User: The target is the Bradyrhizobium spike base protein of the RCAP_Rcc01079 family.

Target sequence: MAPRPGAALRGDTTGIRSAAAVDISSTDATLTNITRGLYVGVSGNVVVQFSDDADSATVTLKNLVAGVWHPIQVQKIIKSGTTATDIVAGY

Starting nanobody, numbered sequentially: QVQLQESGGGLVQAGGSLRLSCAASEHSDSIGGSGWFRQAPGKEREFVAAIIYGGGSTYYADSVKGRFTISRDNAKRTQYLQMSSLKPEDTAVYYCAAVRRGRNILKESEYTYWGQGTQVTVSS

This is the structural model for those sequences.
Amino acid sequence: MAPRPGAALRGDTTGIRSAAAVDISSTDATLTNITRGLYVGVSGNVVVQFSDDADSATVTLKNLVAGVWHPIQVQKIIKSGTTATDIVAGY
Amino acid sequence: QVQLQESGGGLVQAGGSLRLSCAASEHSDSIGGSGWFRQAPGKEREFVAAIIYGGGSTYYADSVKGRFTISRDNAKRTQYLQMSSLKPEDTAVYYCAAVRRGRNILKESEYTYWGQGTQVTVSS
């Protein structure tokens, strides 16, 4: 699977320069840009689609630690199965 | 400020086709995608289709998958909604809308720029 446009190049370690809260209370989030990182305020599971994965592929990250930026590049955050809250996407 | 203008709405018989256009008044690097919402009389506005500008990924409501196709011509700053196999339940005012980078393309409340709407009526 080719990487989605907008994913950070390999070896790019620049930090988060912008951010937006992610609201999945009623629907999945399909973000217009690939994240550089994901933050949760309350730990829990997060179901995501990574930048290099197939359009229908998701993975559950169990017990994502709260209060830190996780350096992951995702396109989607799926409502079903996600139990973490206060989710923030970083770019 | 970006302004959006829809065109191409009208009356069409069931089973027919129609192409809507949405032209942007100016280029803006802060826009990450655009799409269409529709509102039938007495109903809440609902998501129809959207396209992400970086890479061209497209998203559709289940009710229109396989019948509608969204596309974009970057040079003309215009996006199109090709509607085929139209049904009476597709009758609605269709709104073009645009969303800033980093926001959820599926969530109506995150769209910043809105057109005035164009009526599509599908007769039996």

Advisor: All structures and outcomes here are predicted, not measured.

User: What does Arg103→Tyr do in the nanobody?

Advisor: It is predicted to boost binding and is carried forward. Either residue at this CDR3 position rests against target Ala20 and hydrogen-bonds backbone to backbone with target Thr32. Meanwhile, binder Lys107 loses its packing against target Asp23 but keeps their salt bridge. These contacts leave the gain unexplained.

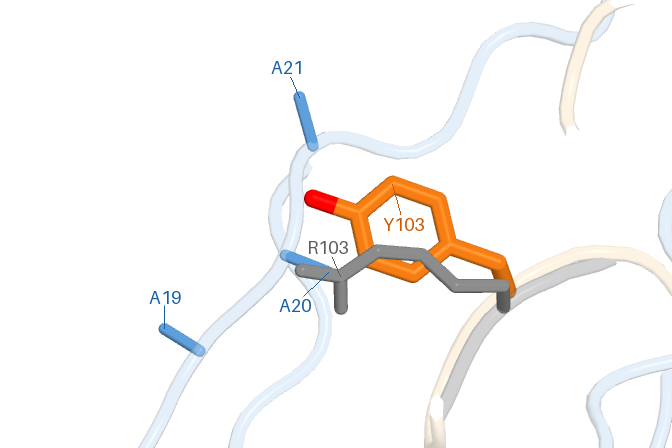
Arg103→Tyr, with the old side chain gray, the new one orange, and target Ala19, Ala20 and Ala21 blue. Only one of the repeated predictions is pictured each time, with dashes for its possible hydrogen bonds; the description keeps to bonds found in a majority of the models.

User: What about adding Gly54→Asp + Leu106→Met?

Advisor: Predicted binding is improved, making this the best design so far. In CDR2, Gly54 only grazes target Pro5, whereas Asp54 hydrogen-bonds to target Asn33. In CDR3, Met106 has less contact with target Thr30 than leucine does. Pairing a carboxylate with an amide plausibly helps, but neither change can be credited alone.

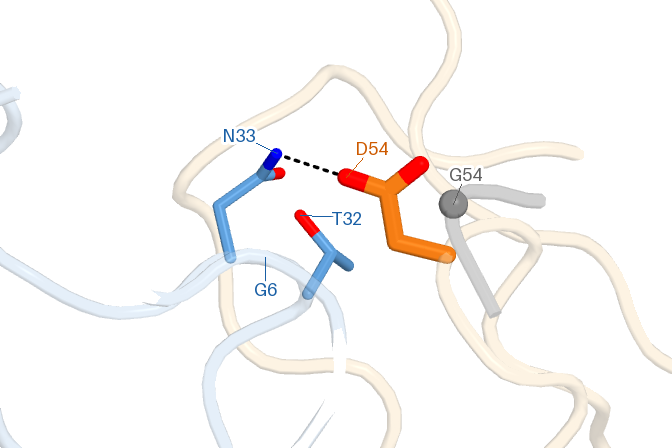
Gly54→Asp with target Gly6, Thr32 and Asn33.

User: And Tyr103→Arg in this background?

Advisor: It is disfavored by the calculation, so Tyr103 stays. The contacts with target Ala20 and Thr32 again persist. An aromatic ring may suit the nonpolar alanine better than a charged side chain does.

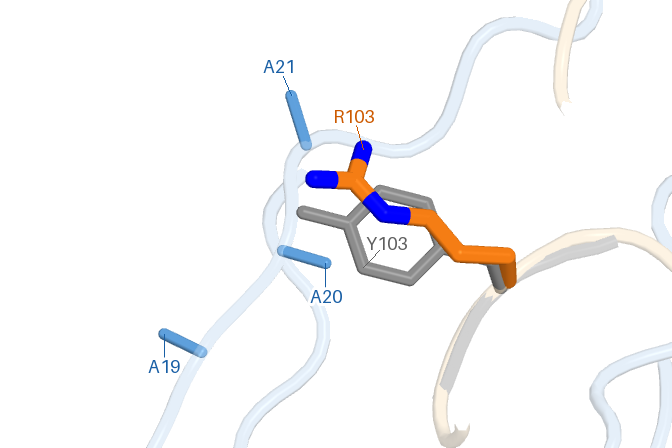
Tyr103→Arg beside target Ala19, Ala20 and Ala21.

User: How does Lys107→Ile fare?

Advisor: It gives a large predicted loss. This CDR3 lysine forms a salt bridge with target Asp23, while isoleucine lies against target Thr27 instead. Nonpolar contact seems a poor substitute for pairing opposite charges here.

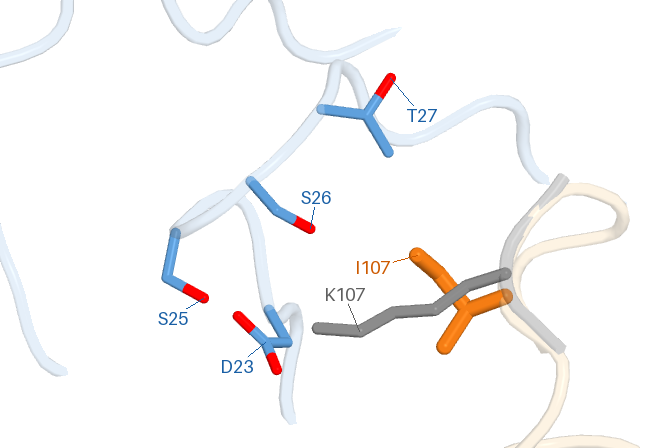
Lys107→Ile with target Asp23, Ser25, Ser26 and Thr27.

User: What about Lys107→His?

Advisor: This variant is predicted to bind much more weakly. Histidine touches target Asp23, but the salt bridge is gone. Shorter than lysine and mostly uncharged at neutral pH, it probably complements the carboxylate poorly.

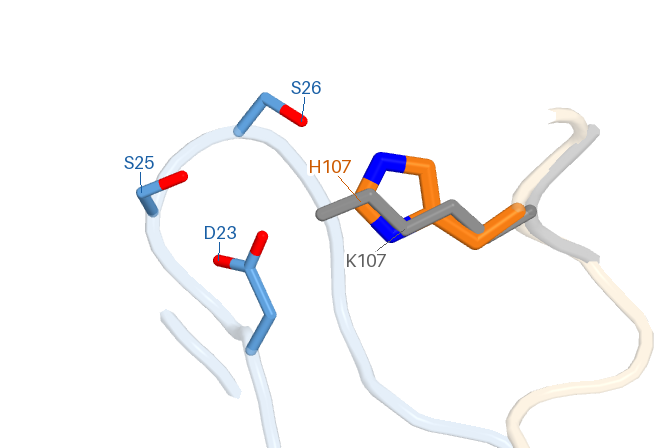
Lys107→His near target Asp23, Ser25 and Ser26.

User: What happens with Asn104→Tyr?

Advisor: Predicted binding is sharply reduced. Asn104 in CDR3 hydrogen-bonds to the target backbone at Asp28 and Thr30 and sits against target Ala29. The variant cannot be placed reliably, so its contacts are unknown. A bulky ring likely cannot reproduce the small amide's fit.

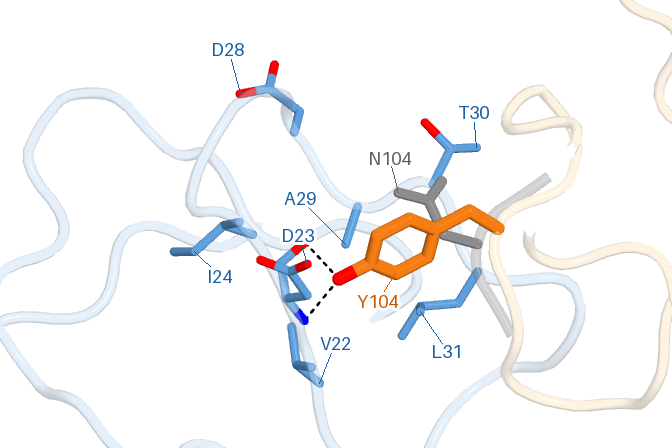
Asn104→Tyr among target residues including Asp28, Ala29 and Thr30.

User: And Lys107→Tyr?

Advisor: The calculation strongly disfavors it. Tyrosine lies against target Asp23 and Thr27 without a salt bridge, and binder Glu110 now sits near Asp23, negative beside negative. The missing positive charge is the likeliest cause, since the isoleucine and histidine variants share that deficit.

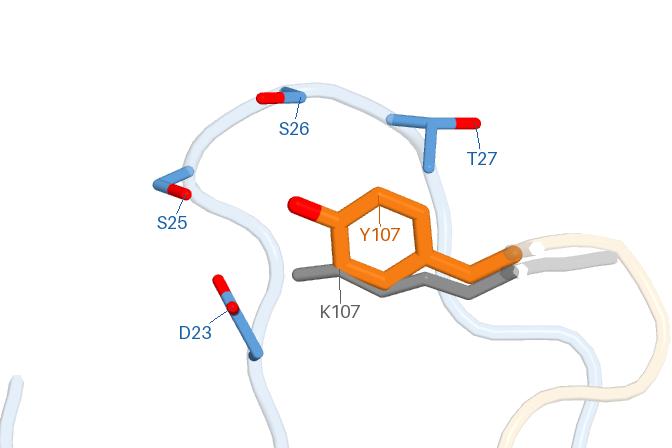
Lys107→Tyr with target Asp23, Ser25, Ser26 and Thr27.

User: What does Asn104→Leu + Lys107→Glu do?

Advisor: The pair is predicted to diminish binding greatly, and no dependable bound arrangement emerges. Leucine cannot make asparagine's side-chain hydrogen bonds to the target backbone, and glutamate would be expected to repel target Asp23. Either or both could be responsible.

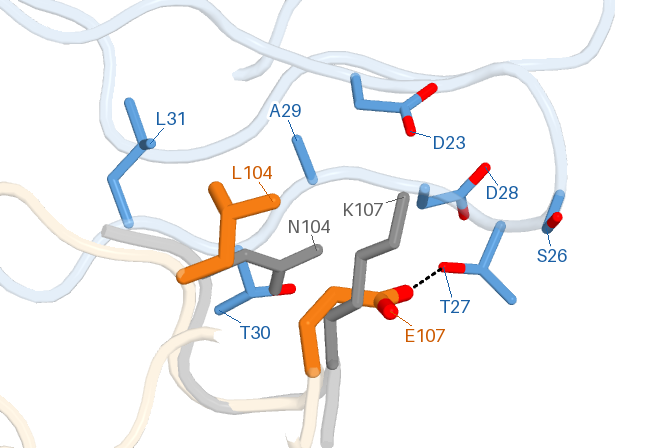
Asn104→Leu + Lys107→Glu with target Asp23 and Ser26 through Leu31.

User: How about Gly102→Arg?

Advisor: The predicted loss is large. The backbone of this CDR3 glycine hydrogen-bonds to target Thr32, Asn33 and Tyr91. With arginine, the nanobody's placement is uncertain. Such a close backbone approach may leave no room for a side chain.

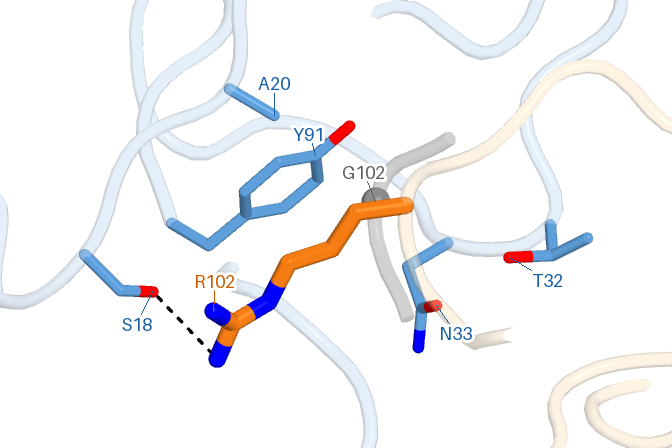
Gly102→Arg with target Ser18, Ala20, Thr32, Asn33 and Tyr91.

User: What is the effect of Tyr59→Phe?

Advisor: Predicted binding is essentially unchanged, and the best design so far keeps Tyr59. Either ring at this CDR2 position leans on target Thr30, suggesting that the tyrosine hydroxyl contributes little.

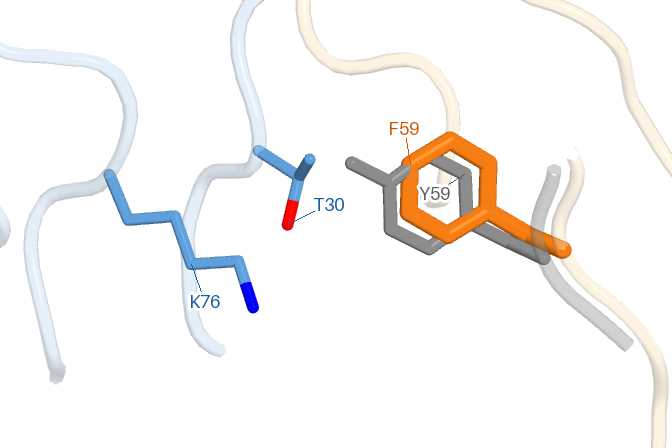
Tyr59→Phe beside target Thr30 and Lys76.

User: And Gly33→Asn in the nanobody's CDR1?

Advisor: It is predicted to bind far more weakly. Binder Gly33 only brushes target Thr32, and the variant yields no trustworthy complex. So faint a contact does not explain the result, though a side chain might crowd the interface or reshape the loop.

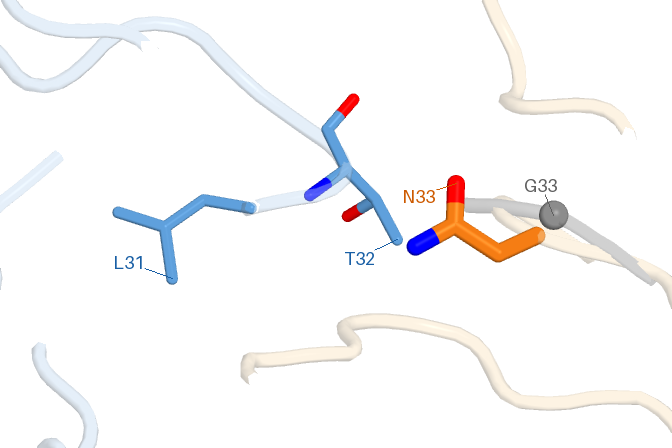
Gly33→Asn overlaid on the earlier design's pose, with target Leu31 and Thr32.

User: What comes of Arg101→Lys + Asn104→Gln?

Advisor: Predicted binding is reduced. In CDR3, Lys101 touches target Asn33 as arginine does. Gln104 still meets target Ala29 but bonds to the target backbone at Asp23 instead of Asp28 and Thr30. Binder Lys107 gains packing against target Asp23, while binder Asp54 loses its hydrogen bond to target Asn33. The longer amide may fit the loop less well, but the changes' effects cannot be separated.

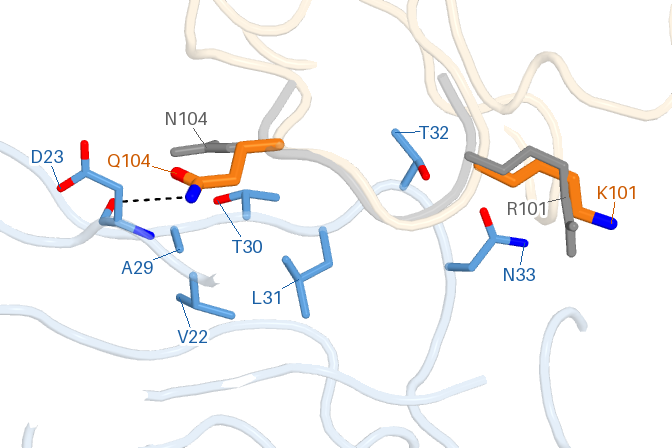
Arg101→Lys + Asn104→Gln with target Val22, Asp23 and Ala29 through Asn33.

User: What about Gly32→Ala + Asn104→Arg?

Advisor: This pair is heavily disfavored by the calculation, leaving the binding geometry unresolved. Binder Gly32 in CDR1 lightly touches target Thr32 and Asn33. Arginine is probably too long to reproduce Asn104's bonds to the target backbone, although the alanine could also contribute.

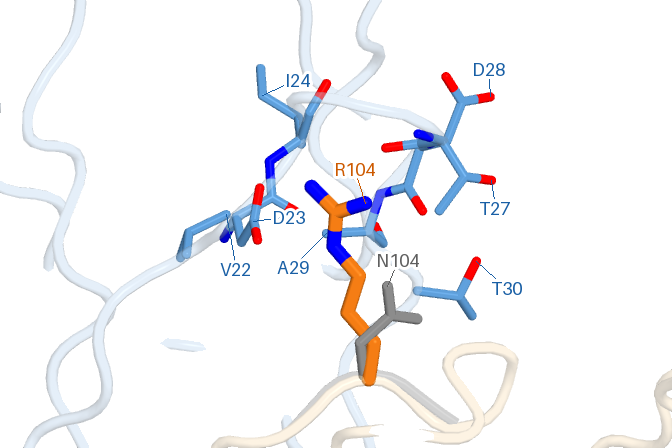
Asn104→Arg overlaid on the earlier design's pose, with target Val22 through Ile24 and Thr27 through Thr30.

User: How does Gly102→Ala fare?

Advisor: It is predicted to diminish binding severely. Glycine's backbone bonds to target Thr32, Asn33 and Tyr91, but the alanine variant has no reliable placement. Even a methyl group may obstruct that approach, or the loop may need a conformation that glycine adopts more easily.

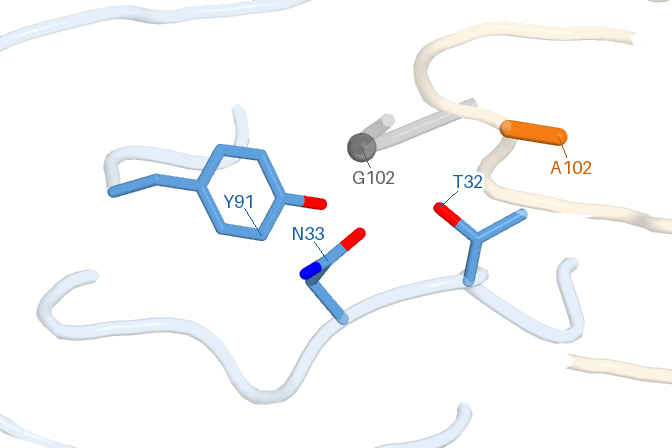
Gly102→Ala overlaid on the earlier design's pose, with target Thr32, Asn33 and Tyr91.

User: And Tyr59→Leu?

Advisor: That brings a predicted loss. Leucine still touches target Thr30, so no missing partner explains it. Since phenylalanine is tolerated, a flat aromatic face may cover the threonine better than a branched side chain.

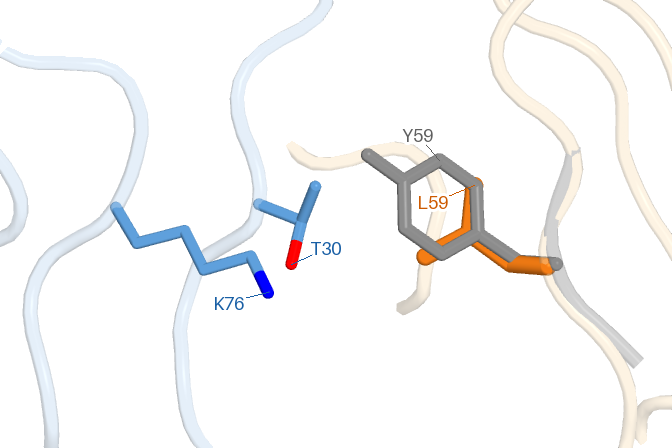
Tyr59→Leu beside target Thr30 and Lys76.

User: What does Ile52→Ser do?

Advisor: This variant is predicted to bind more tightly and becomes the best design so far. In CDR2, isoleucine presses against target Thr32, whereas serine hydrogen-bonds to that residue's backbone. Binder Met106 also settles against target Thr30. Supplying a polar partner to the loop backbone may help outweigh the apparent costs: binder Gly102 loses its bond to target Asn33, and binder Glu110 comes near the like-charged target Asp23.

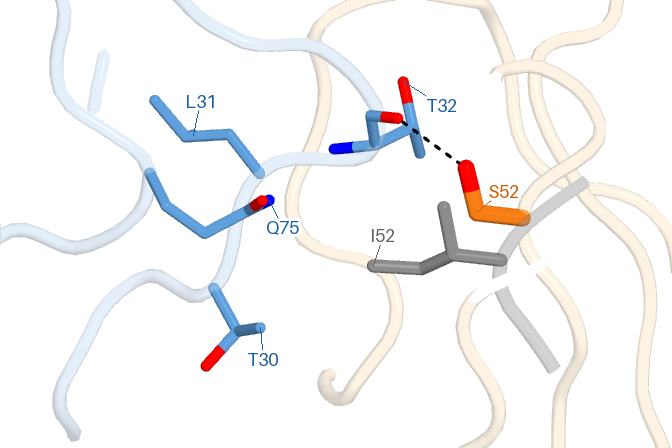
Ile52→Ser with target Thr30, Leu31, Thr32 and Gln75.

User: What about Gly102→Asn on that design?

Advisor: Predicted binding is greatly reduced. Gly102 here bonds through its backbone to target Thr32 and Tyr91, while the variant's contacts are too uncertain to interpret. Together with arginine and alanine, this suggests that having a side chain at all is the problem.

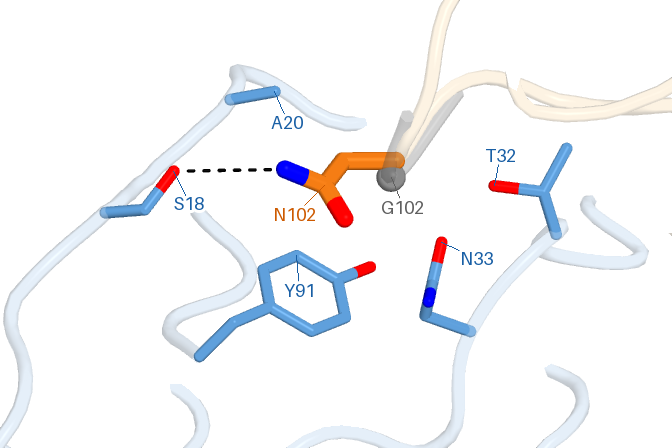
Gly102→Asn with target Ser18, Ala20, Thr32, Asn33 and Tyr91.

User: And Val99→Gln?

Advisor: The result is a large predicted loss, with no well-defined complex. Val99 in CDR3 scarcely reaches target Thr32, so direct contact explains little. The compact, nonpolar valine may support the loop's shape in a way glutamine cannot.

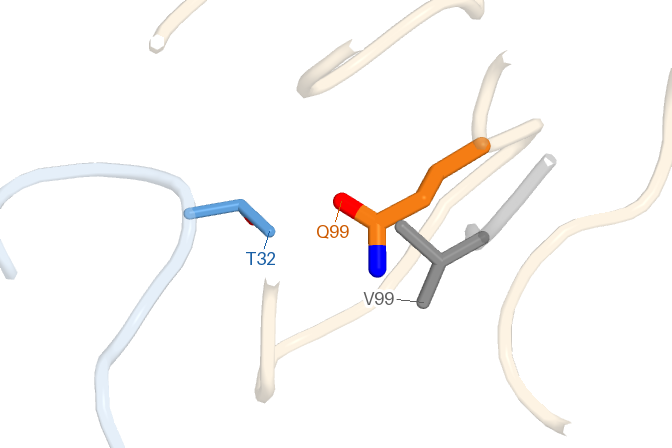
Val99→Gln overlaid on the earlier design's pose, with target Thr32.

User: Which design is best overall?

Advisor: The one carrying Ile52→Ser + Gly54→Asp + Arg103→Tyr + Leu106→Met. It is predicted to bind much more tightly than the starting nanobody, and its interface is modelled with confidence.

Its sequence is: QVQLQESGGGLVQAGGSLRLSCAASEHSDSIGGSGWFRQAPGKEREFVAAISYDGGSTYYADSVKGRFTISRDNAKRTQYLQMSSLKPEDTAVYYCAAVRRGYNIMKESEYTYWGQGTQVTVSS

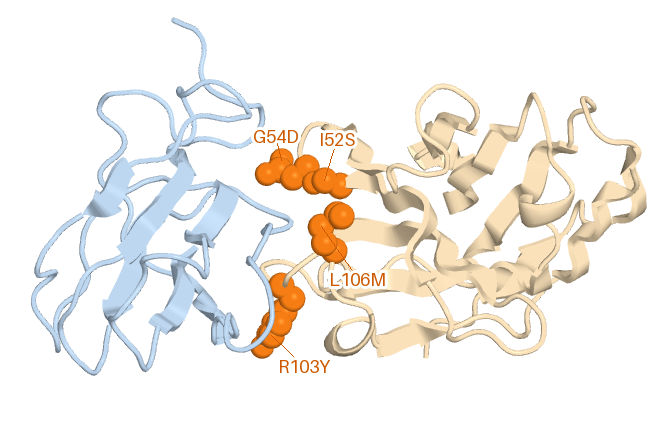
The whole final complex, with the target pale blue, the binder pale orange and side chains that differ from the start as orange spheres.

User: What does this target want from a binder?

Advisor: The predictions favor a CDR3 that closely follows the target loop from Asp28 to Asn33. Binder Gly102, Tyr103 and Ile105 hydrogen-bond to it through their backbones, Asn104 adds a short amide, and Lys107 offers a positive charge to nearby target Asp23. Tyrosine is preferred to arginine at binder position 103.

In CDR2, they favor a small, hydrogen-bonding serine at 52 and an aromatic ring at 59 against target Thr30. Binder Asp54 and CDR3's Met106 are supported only as a pair.

They disfavor adding a side chain at binder position 102, removing the positive charge at 107, or placing asparagine at 33 or glutamine at 99. Every variant replacing Asn104 is also predicted to bind more weakly, though only tyrosine is tested there alone.